Designing a minibinder for a bacterial N-acetyltransferase domain protein

The site on this bacterial N-acetyltransferase domain-containing protein mixes greasy side chains, polar backbone and charges of both signs. Covering the greasy parts releases water, but burying a polar group without a partner costs energy. A 66-residue minibinder has to balance the two.

Target: MLSDDLIYLRKLEATDLERAWVWINDPGVYLKIGSQVPVSKSAQLKWFERTDQSADKIILAICIKESDAHVGNVSLDSIENRHRTARLSIFVGDTEQRGKSIGSRAIRLLADYAFNFLNLNRVWCKATSGDHQIIHFYESLGFKIEGVMRQHEYIDGNYVDKMIFGLLKDELEQ

Starting binder: KKPLTEEEFRELIAKTMRKFSKKNGILLMDDDDDNPEGSLLIMLSSMKDELKKEFFELFEEEKDKR

Here is the predicted structure of the unmutated complex.
């Protein structure tokens, strides 16, 4: 449905998570990290089902058209129809896809969907302020810096700021 | 062996994700959420196996420093 010449977006499905769950629980391969996860598989499946049925969240898989490879996720959450706003999040987990602008393509597709299908006026996101690559990435898409949450997180022995970015319907850049 | 609390797990995952993304040039946004285990599964669903292995090696290194 949502696609350009390189990628398409589809709903994230429970089967996508089941592959990750099988992998994380392989005791011979990955340091038995699965036994350190503090919640059960059943709890995670119930959480995902509730999230998938939620009116205020949409989680989409970023897939390569040519191979159907699942290379990232992009989401809207905190969808507030009264205010016509939502928060946008993205993760691109395949390093071979960095040079193909997968992240910017996915955000353009989801933002267009948010503005024109969901009738939203604004999407916004948060980013850790010490990552200049992330800041440049969002600004190149037309996002504006709207504020700084000073010392919002304590990470690796330091307090770090969190940046707030916003994008209005008519500001999306190509 | 003592299980991690939810807060300890959230902090450790956030730290690991930041270091991992810098090292690999991966685009991500850290976020407040009330289910970091689910967020981890969603993230892992899209990773290639070599990156998953690297992520958890870094996770264990960070855990051992605590």
């Amino acid at each position: 449905m949502l696609s350009d010449d390189l990628i398409y977006l589809r709903k994230l499905e429970a089967t996508d998570l089941e592959r990750a769950w099988v992998w994380i629980n392989d005791p011979g391969v990955y340091l038995k990290i699965g036994s350190q996860v503090p919640v059960s598989k059943s709890a995670q499946l119930k959480w995902f089902e509730r999230t998938d049925q939620s009116a205020d969240k949409i989680i989409l898989a970023i897939c390569i058209k040519e191979s159907d490879a699942h290379v990232g996720n992009v989401s809207l959450d905190s969808i507030e129809n009264r205010h016509r706003t939502a928060r946008l999040s993205i993760f691109v987990g395949d390093t071979e896809q960095r040079g193909k602008s997968i992240g910017s393509r996915a955000i353009r597709l989801l933002a267009d969907y948010a503005f024109n299908f969901l009738n939203l006026n604004r999407v916004w996101c948060k980013a850790t302020s010490g990552d200049h690559q992330i800041i440049h990435f969002y600004e190149s898409l037309g996002f504006k810096i709207e504020g700084v949450m000073r010392q919002h997180e304590y990470i690796d022995g330091n307090y770090v700021d969190k940046m707030i970015f916003g994008l209005l319907k008519d500001e999306l850049e190509q | 062996k003592k299980p991690l609390t939810e807060e300890e797990f959230r902090e450790l995952i956030a730290k690991t994700m930041r270091k991992f993304s810098k090292k690999n040039g991966i685009l991500l946004m850290d976020d407040d959420d009330d289910n970091p285990e689910g967020s981890l599964l969603i993230m892992l669903s899209s990773m290639k196996d070599e990156l998953k292995k690297e992520f958890f090696e870094l996770f264990e290194e960070e855990k051992d420093k605590r």

All structures and verdicts here come from computation, and no affinity has been measured. Each mutant is built on the best design so far, the current lead, and compared with it. Substitutions are always in the binder, and the residues they contact belong to the target.

What happens with F9Y and M47E? Phe9, in the binder's first helix, rests against target Pro38, and loop residue Met47 against target Phe91.

Prediction: The pair is computed to be unfavorable, and the model cannot place it confidently. A charge beside an aromatic ring may be costly, though the added hydroxyl could also matter.

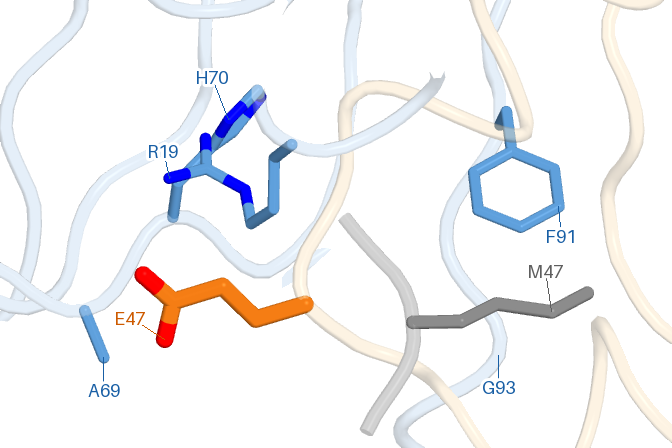
M47E near target Phe91 and Gly93, with the old side chain gray, the new one orange and target residues blue. In every panel, a dashed line is a polar contact in that particular model; the text counts only contacts that most of the models share.

How do I26M and F59M fare? Loop residue Ile26 touches target Phe91, while Phe59 in the third helix touches target Ile33.

Prediction: Predicted affinity increases, making this the current lead. Both methionines keep those contacts, Met26 adds target Gly93, and binder Asp49 gains bonds to target Arg19 and Trp23. Flexible, unbranched chains may settle better here.

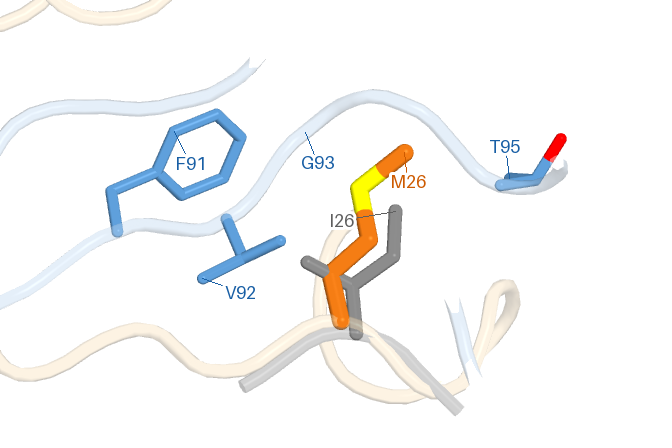
I26M beside target Phe91 and Gly93.

What about L27E with M59K? Leu27, on the binder's strand, lies against target Ile90 and Phe137 and pairs its backbone with Val92. Met59 covers target Ile33.

Prediction: The predicted effect is strongly negative, with no reliable bound structure. Both substitutions put charges against nonpolar partners, which probably compensate poorly for lost water.

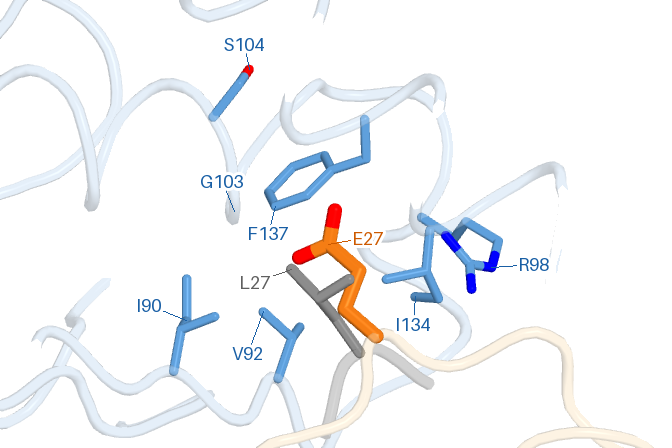
L27E among target Ile90, Val92 and Phe137.

How does the lead respond to K19E and S45R? Lys19 forms a salt bridge with target Asp156. Ser45, in the second helix, touches target Leu17 and makes a backbone hydrogen bond to His70.

Prediction: Predicted affinity decreases and the binder shifts. Glu19 now faces a like charge, and Arg45 leaves the serine's partners for target Trp23. Repulsion and crowding are both plausible causes.

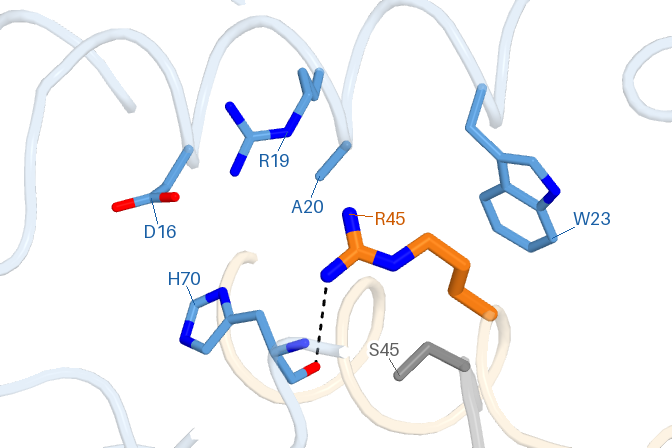
S45R near target Trp23 and His70, with the old binder laid onto the new pose.

What follows from D31A and L40I? Loop residue Asp31 pairs with target Lys162 but also lies near acidic Glu153. Leu40 touches target Ile24.

Prediction: This mutant is computed to be highly unfavorable, and its placement is uncertain. Either the lost charge or isoleucine's branching, which suits a helix less well, could be responsible.

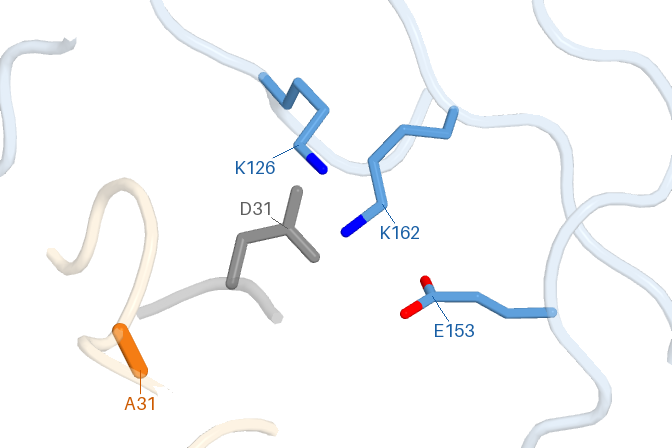
D31A near target Glu153 and Lys162.

What do M47L and E54D do? Met47 lies on target Phe91, whereas Glu54 has no lasting contact with the target.

Prediction: The predicted effect is positive, and both are carried forward. Leu47 touches target Phe91 and Gly93, while Asp54 still has no steady partner. Together with the M47E mutant, this suggests that position 47 prefers a nonpolar chain, although neither substitution is tested alone.

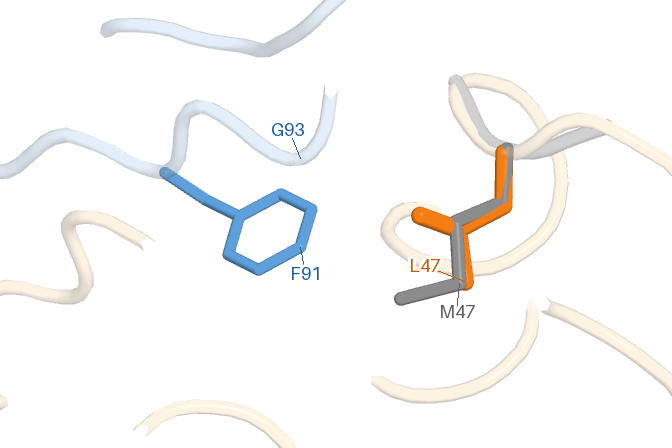
M47L against target Phe91 and Gly93.

How does the binder take two lysines, D30K and S45K? Asp30 sits near target Glu153 and forms a salt bridge with Lys162. Ser45 touches target Asp16 and bonds through its backbone to His70.

Prediction: Predicted affinity decreases sharply, and no dependable pose emerges. Reversing Asp30 would forfeit its salt bridge, and lysine, like arginine before it, may be too long for position 45.

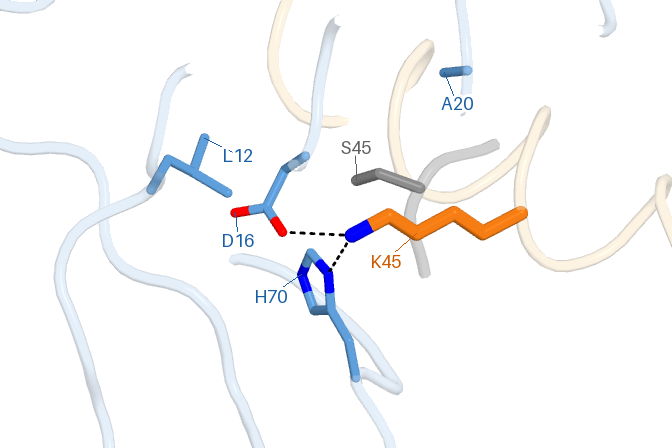
S45K near target Asp16 and His70.

What if the strand receives L27E and L28F? Leu27 nestles among target Ile90, Val92 and Phe137, and Leu28 lies on target Phe91.

Prediction: The combination is computed to be unfavorable. Glu27 only grazes the target and loses the backbone pairing with Val92, Phe28 finds no steady partner, and binder Met29 loses packing too. The charge, the larger ring or both appear to unseat the strand.

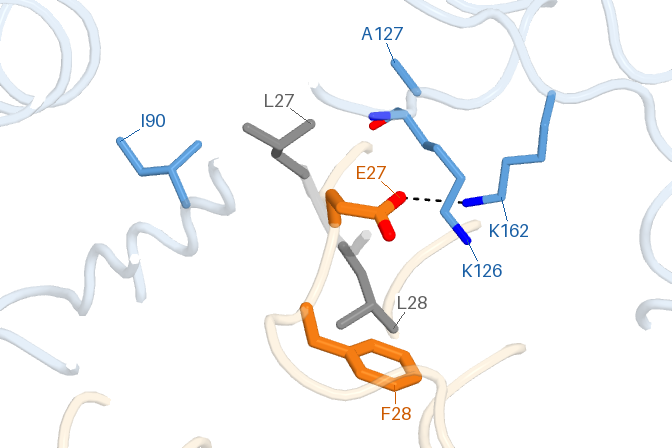
L27E and L28F with target Ile90 and Lys126, the old binder laid onto the new pose.

How do M26A, I42L and M43Q act together? Met26 and Met43 both touch target Phe91, with Met26 also reaching Gly93. Ile42 contacts target Leu12, Leu17, Trp47 and Asn73.

Prediction: The predicted effect is severely negative, leaving the complex poorly defined. Shrinking one methionine and making the other polar probably strips nonpolar cover from Phe91. The leucine's share is unknown.

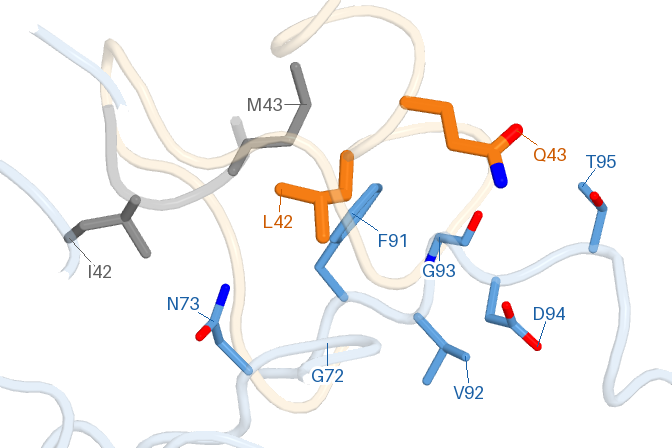
I42L and M43Q near target Asn73 and Phe91, with the mutant laid onto the earlier design's pose.

What comes of K15Q and S46D? Lys15 pairs with target Asp156, and Ser46 fits against target His70, Val71 and Gly72.

Prediction: Predicted affinity decreases greatly, without a trustworthy pose. Glutamine cannot keep the salt bridge, and aspartate may be hard to bury in the serine's close quarters.

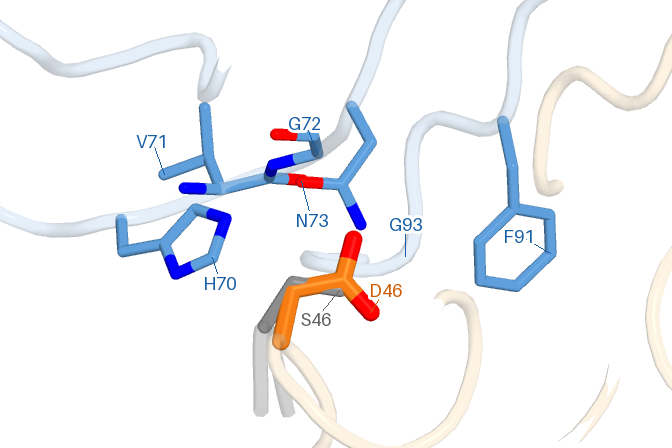
S46D beside target His70, Val71 and Gly72.

And N35D with S46A? Loop residue Asn35 hydrogen-bonds to target Gln44 and leans on Trp47. Ser46 lies along target His70 to Gly72.

Prediction: The computed effect is roughly neutral, so the lead stays. Asp35 hydrogen-bonds to Trp47 instead, and Ala46 trades Val71 for target Phe91. These exchanges may be minor, or they may cancel.

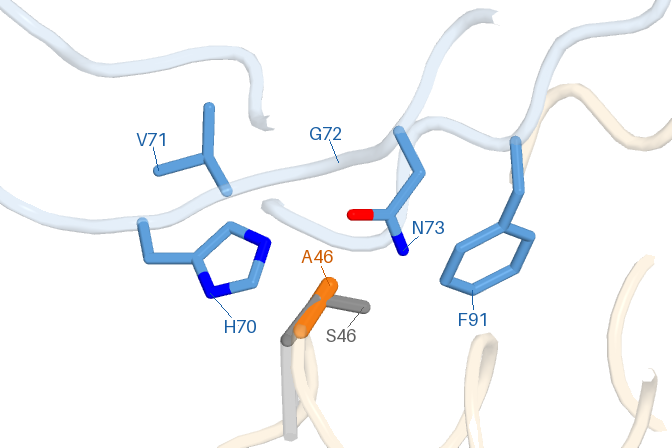
S46A near target His70, Gly72 and Phe91.

What results from N24D, D30S and G38R? Asn24 and Gly38 make backbone hydrogen bonds to target Arg98 and Gln44, respectively. Asp30 pairs with target Lys162, near Glu153.

Prediction: The trio is computed to be very unfavorable. Asp24 hardly reaches Arg98, Ser30 has no stable contact, and Arg38 meets target Trp47 and Thr51 but approaches positively charged Lys57. Lost bonds and new repulsion probably add up.

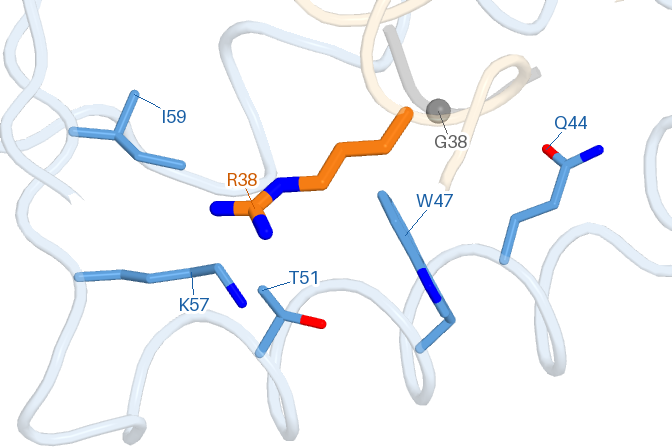
G38R near target Trp47, Thr51 and Lys57.

Where do N24G and F56L lead? Asn24 holds its backbone bond to target Arg98, and Phe56 spans target Trp23, Ile24, Ile33 and Val37.

Prediction: Predicted affinity decreases steeply. Gly24 merely brushes Arg98, while Leu56 keeps Trp23 but otherwise moves to target Val29 and Lys32. Glycine may loosen the end of the first helix, and leucine may underfill the ring's space.

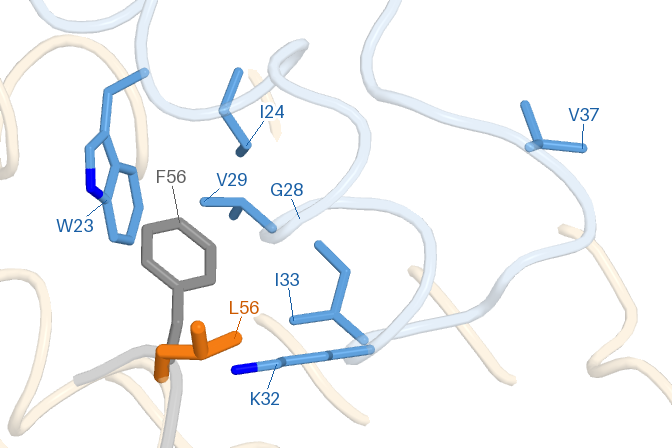
F56L among target Trp23, Val29, Lys32 and Ile33.

What is the effect of M29A and N35D? Met29 touches target Leu88, Ser89, Ile90, Cys125 and Tyr138, pairing its backbone with Ile90. Asn35 contacts target Gln44 and Trp47.

Prediction: The predicted effect is positive, giving a new lead. Ala29 keeps the backbone pairing and touches target Ile134 and Tyr138, while Asp35 bonds to Trp47. Binder Asp30 now lies against target Arg87 and Lys126, away from Glu153. The smaller side chain may let the loop reseat. N35D brought no net gain earlier, which points toward M29A, although S46A clouds that comparison.

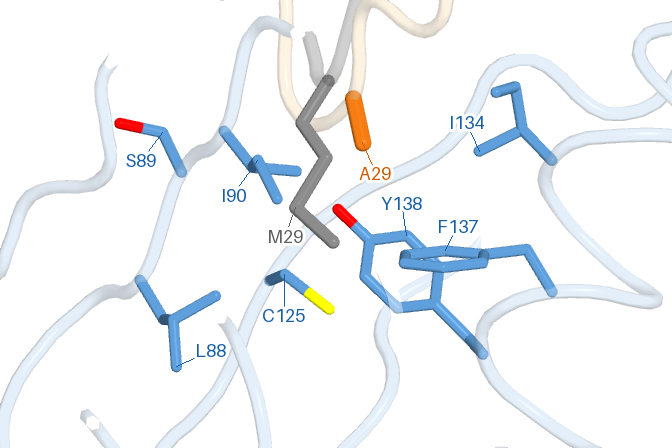
M29A near target Ile90, Ile134 and Tyr138.

How do D30N and L44I compare with this lead? Asp30 forms a salt bridge with target Arg87 and hydrogen bonds involving Lys126 and Tyr138. Leu44 touches target Ala20 and Ile24.

Prediction: This pair is computed to be unfavorable. Asn30 is left with a hydrogen bond to target Ser89, and Ile44 loses Ile24. Because asparagine is similar in size to aspartate, the missing charge is a likely contributor.

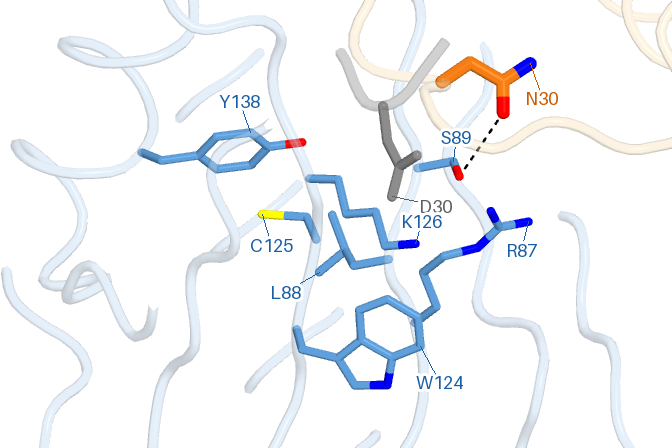
D30N near target Arg87, Ser89 and Lys126.

What about M26L and I42R? Met26 covers target Phe91 and Gly93, and Ile42 touches target Leu12, Trp47, Ile59 and Asn73.

Prediction: Predicted affinity decreases. Leu26 retains the methionine's partners, but Arg42 loses Trp47 and comes near target Lys57. A positive charge in this largely nonpolar spot is the likelier culprit.

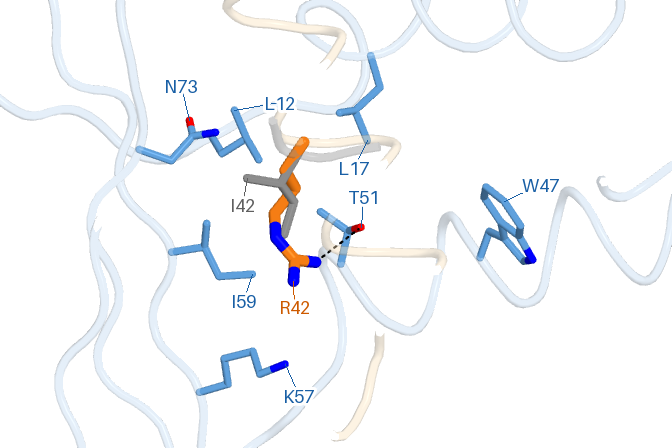
I42R among target Leu12, Trp47, Lys57 and Ile59.

What happens with L28I and D35A? Leu28 rests on target Phe91, and Asp35 hydrogen-bonds to target Trp47.

Prediction: The predicted effect is strongly negative, and the binder changes position. Ile28 still meets Phe91, but Ala35 has no lasting partner. Losing the hydrogen bond may release the loop, or the altered branching may disturb the strand.

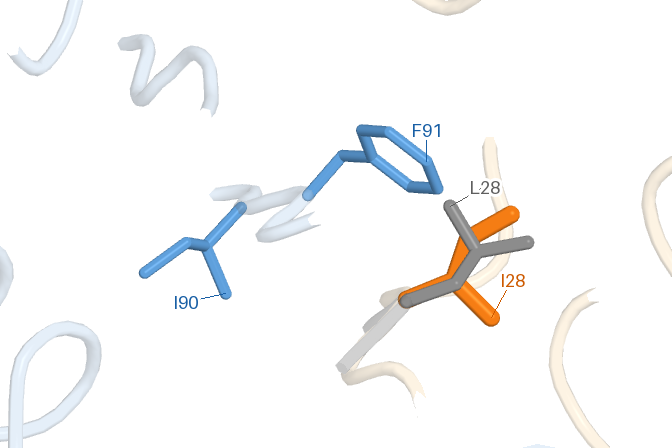
L28I beside target Ile90 and Phe91.

How do D31P, D33E and L41M fare? Asp31 pairs with target Lys162, Asp33 only skims target Arg87, and Leu41 touches target Ile24.

Prediction: The set is computed to be favorable and becomes the lead. Pro31 makes little contact, but Glu33 takes over the Lys162 salt bridge despite nearby target Glu153. Met41 extends across target Ala20, Trp21 and Ile24, and binder Asp30 gains a salt bridge with target Lys126. Broader packing and a stiffer loop may both help. Asp31 itself appears dispensable when another acid can replace it.

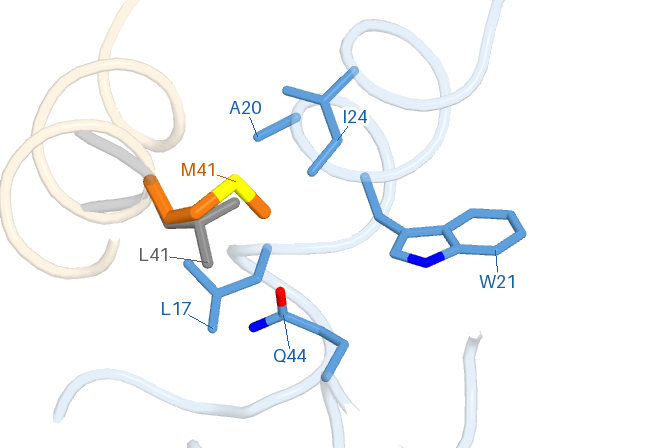
L41M against target Ala20, Trp21 and Ile24.

What do S46A and K63N bring? Ser46 lies along target His70, Val71 and Gly72, and Lys63 rests on target Lys32 and Ile33.

Prediction: Predicted affinity decreases. Ala46 again swaps Val71 for target Phe91, and Asn63 keeps only Ile33. Since the earlier S46A mutant was about neutral, shortening Lys63 may matter more, though the backgrounds differ.

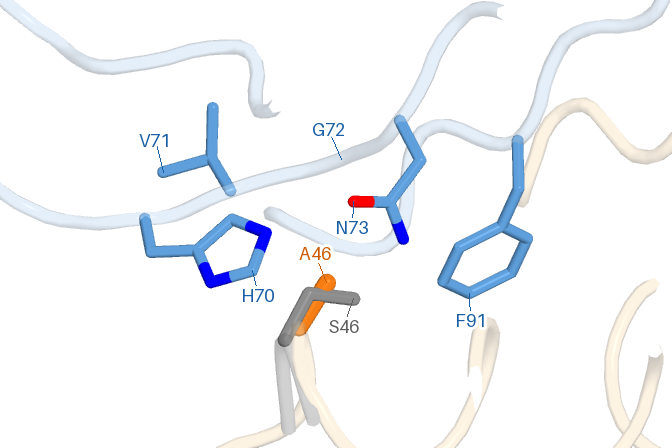
S46A with target His70, Val71, Gly72 and Phe91.

The best design overall carries I26M, M29A, D31P, D33E, N35D, L41M, M47L, E54D and F59M. It is predicted to bind far better than the start, with a confidently modelled interface.

Final binder: KKPLTEEEFRELIAKTMRKFSKKNGMLLADPDEDDPEGSLMIMLSSLKDELKKDFFELMEEEKDKR

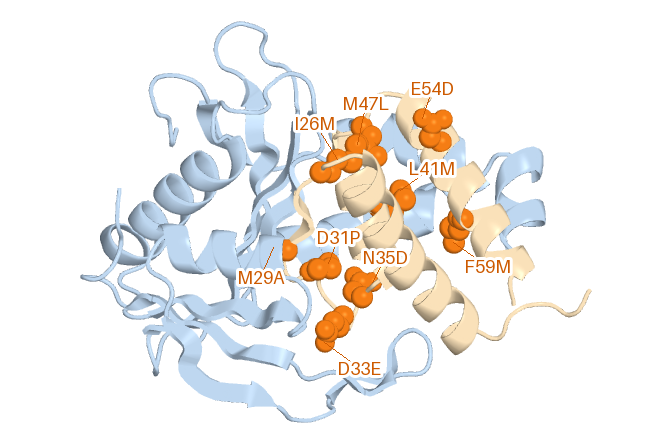
The final complex, with the target pale blue, the binder pale orange and side chains that differ from the start as orange spheres.

What does this target want? Every mutant combines substitutions, so preferences at single positions remain inferences. The predictions favor a binder strand that pairs with target Ile90 and Val92, with leucines at 27 and 28 and a small residue at 29. They favor nonpolar cover for target Phe91 from binder Met26, Leu28, Met43 and Leu47. Binder Met41, Ile42, Leu44, Phe56 and Met59 supply further hydrophobic packing, mainly on the target's helices, while positions 45 and 46 appear best kept small and uncharged.

Among polar contacts, the predictions favor binder Asp30 facing target Arg87 and Lys126, an acid within reach of target Lys162, and a hydrogen-bonding side chain at 35 beside target Trp47. They also favor keeping binder Asn24 and the lysines near target Asp156. They argue against charges at binder positions 27, 42, 47 and 59, long basic chains at 45, and arginines that approach target Lys57.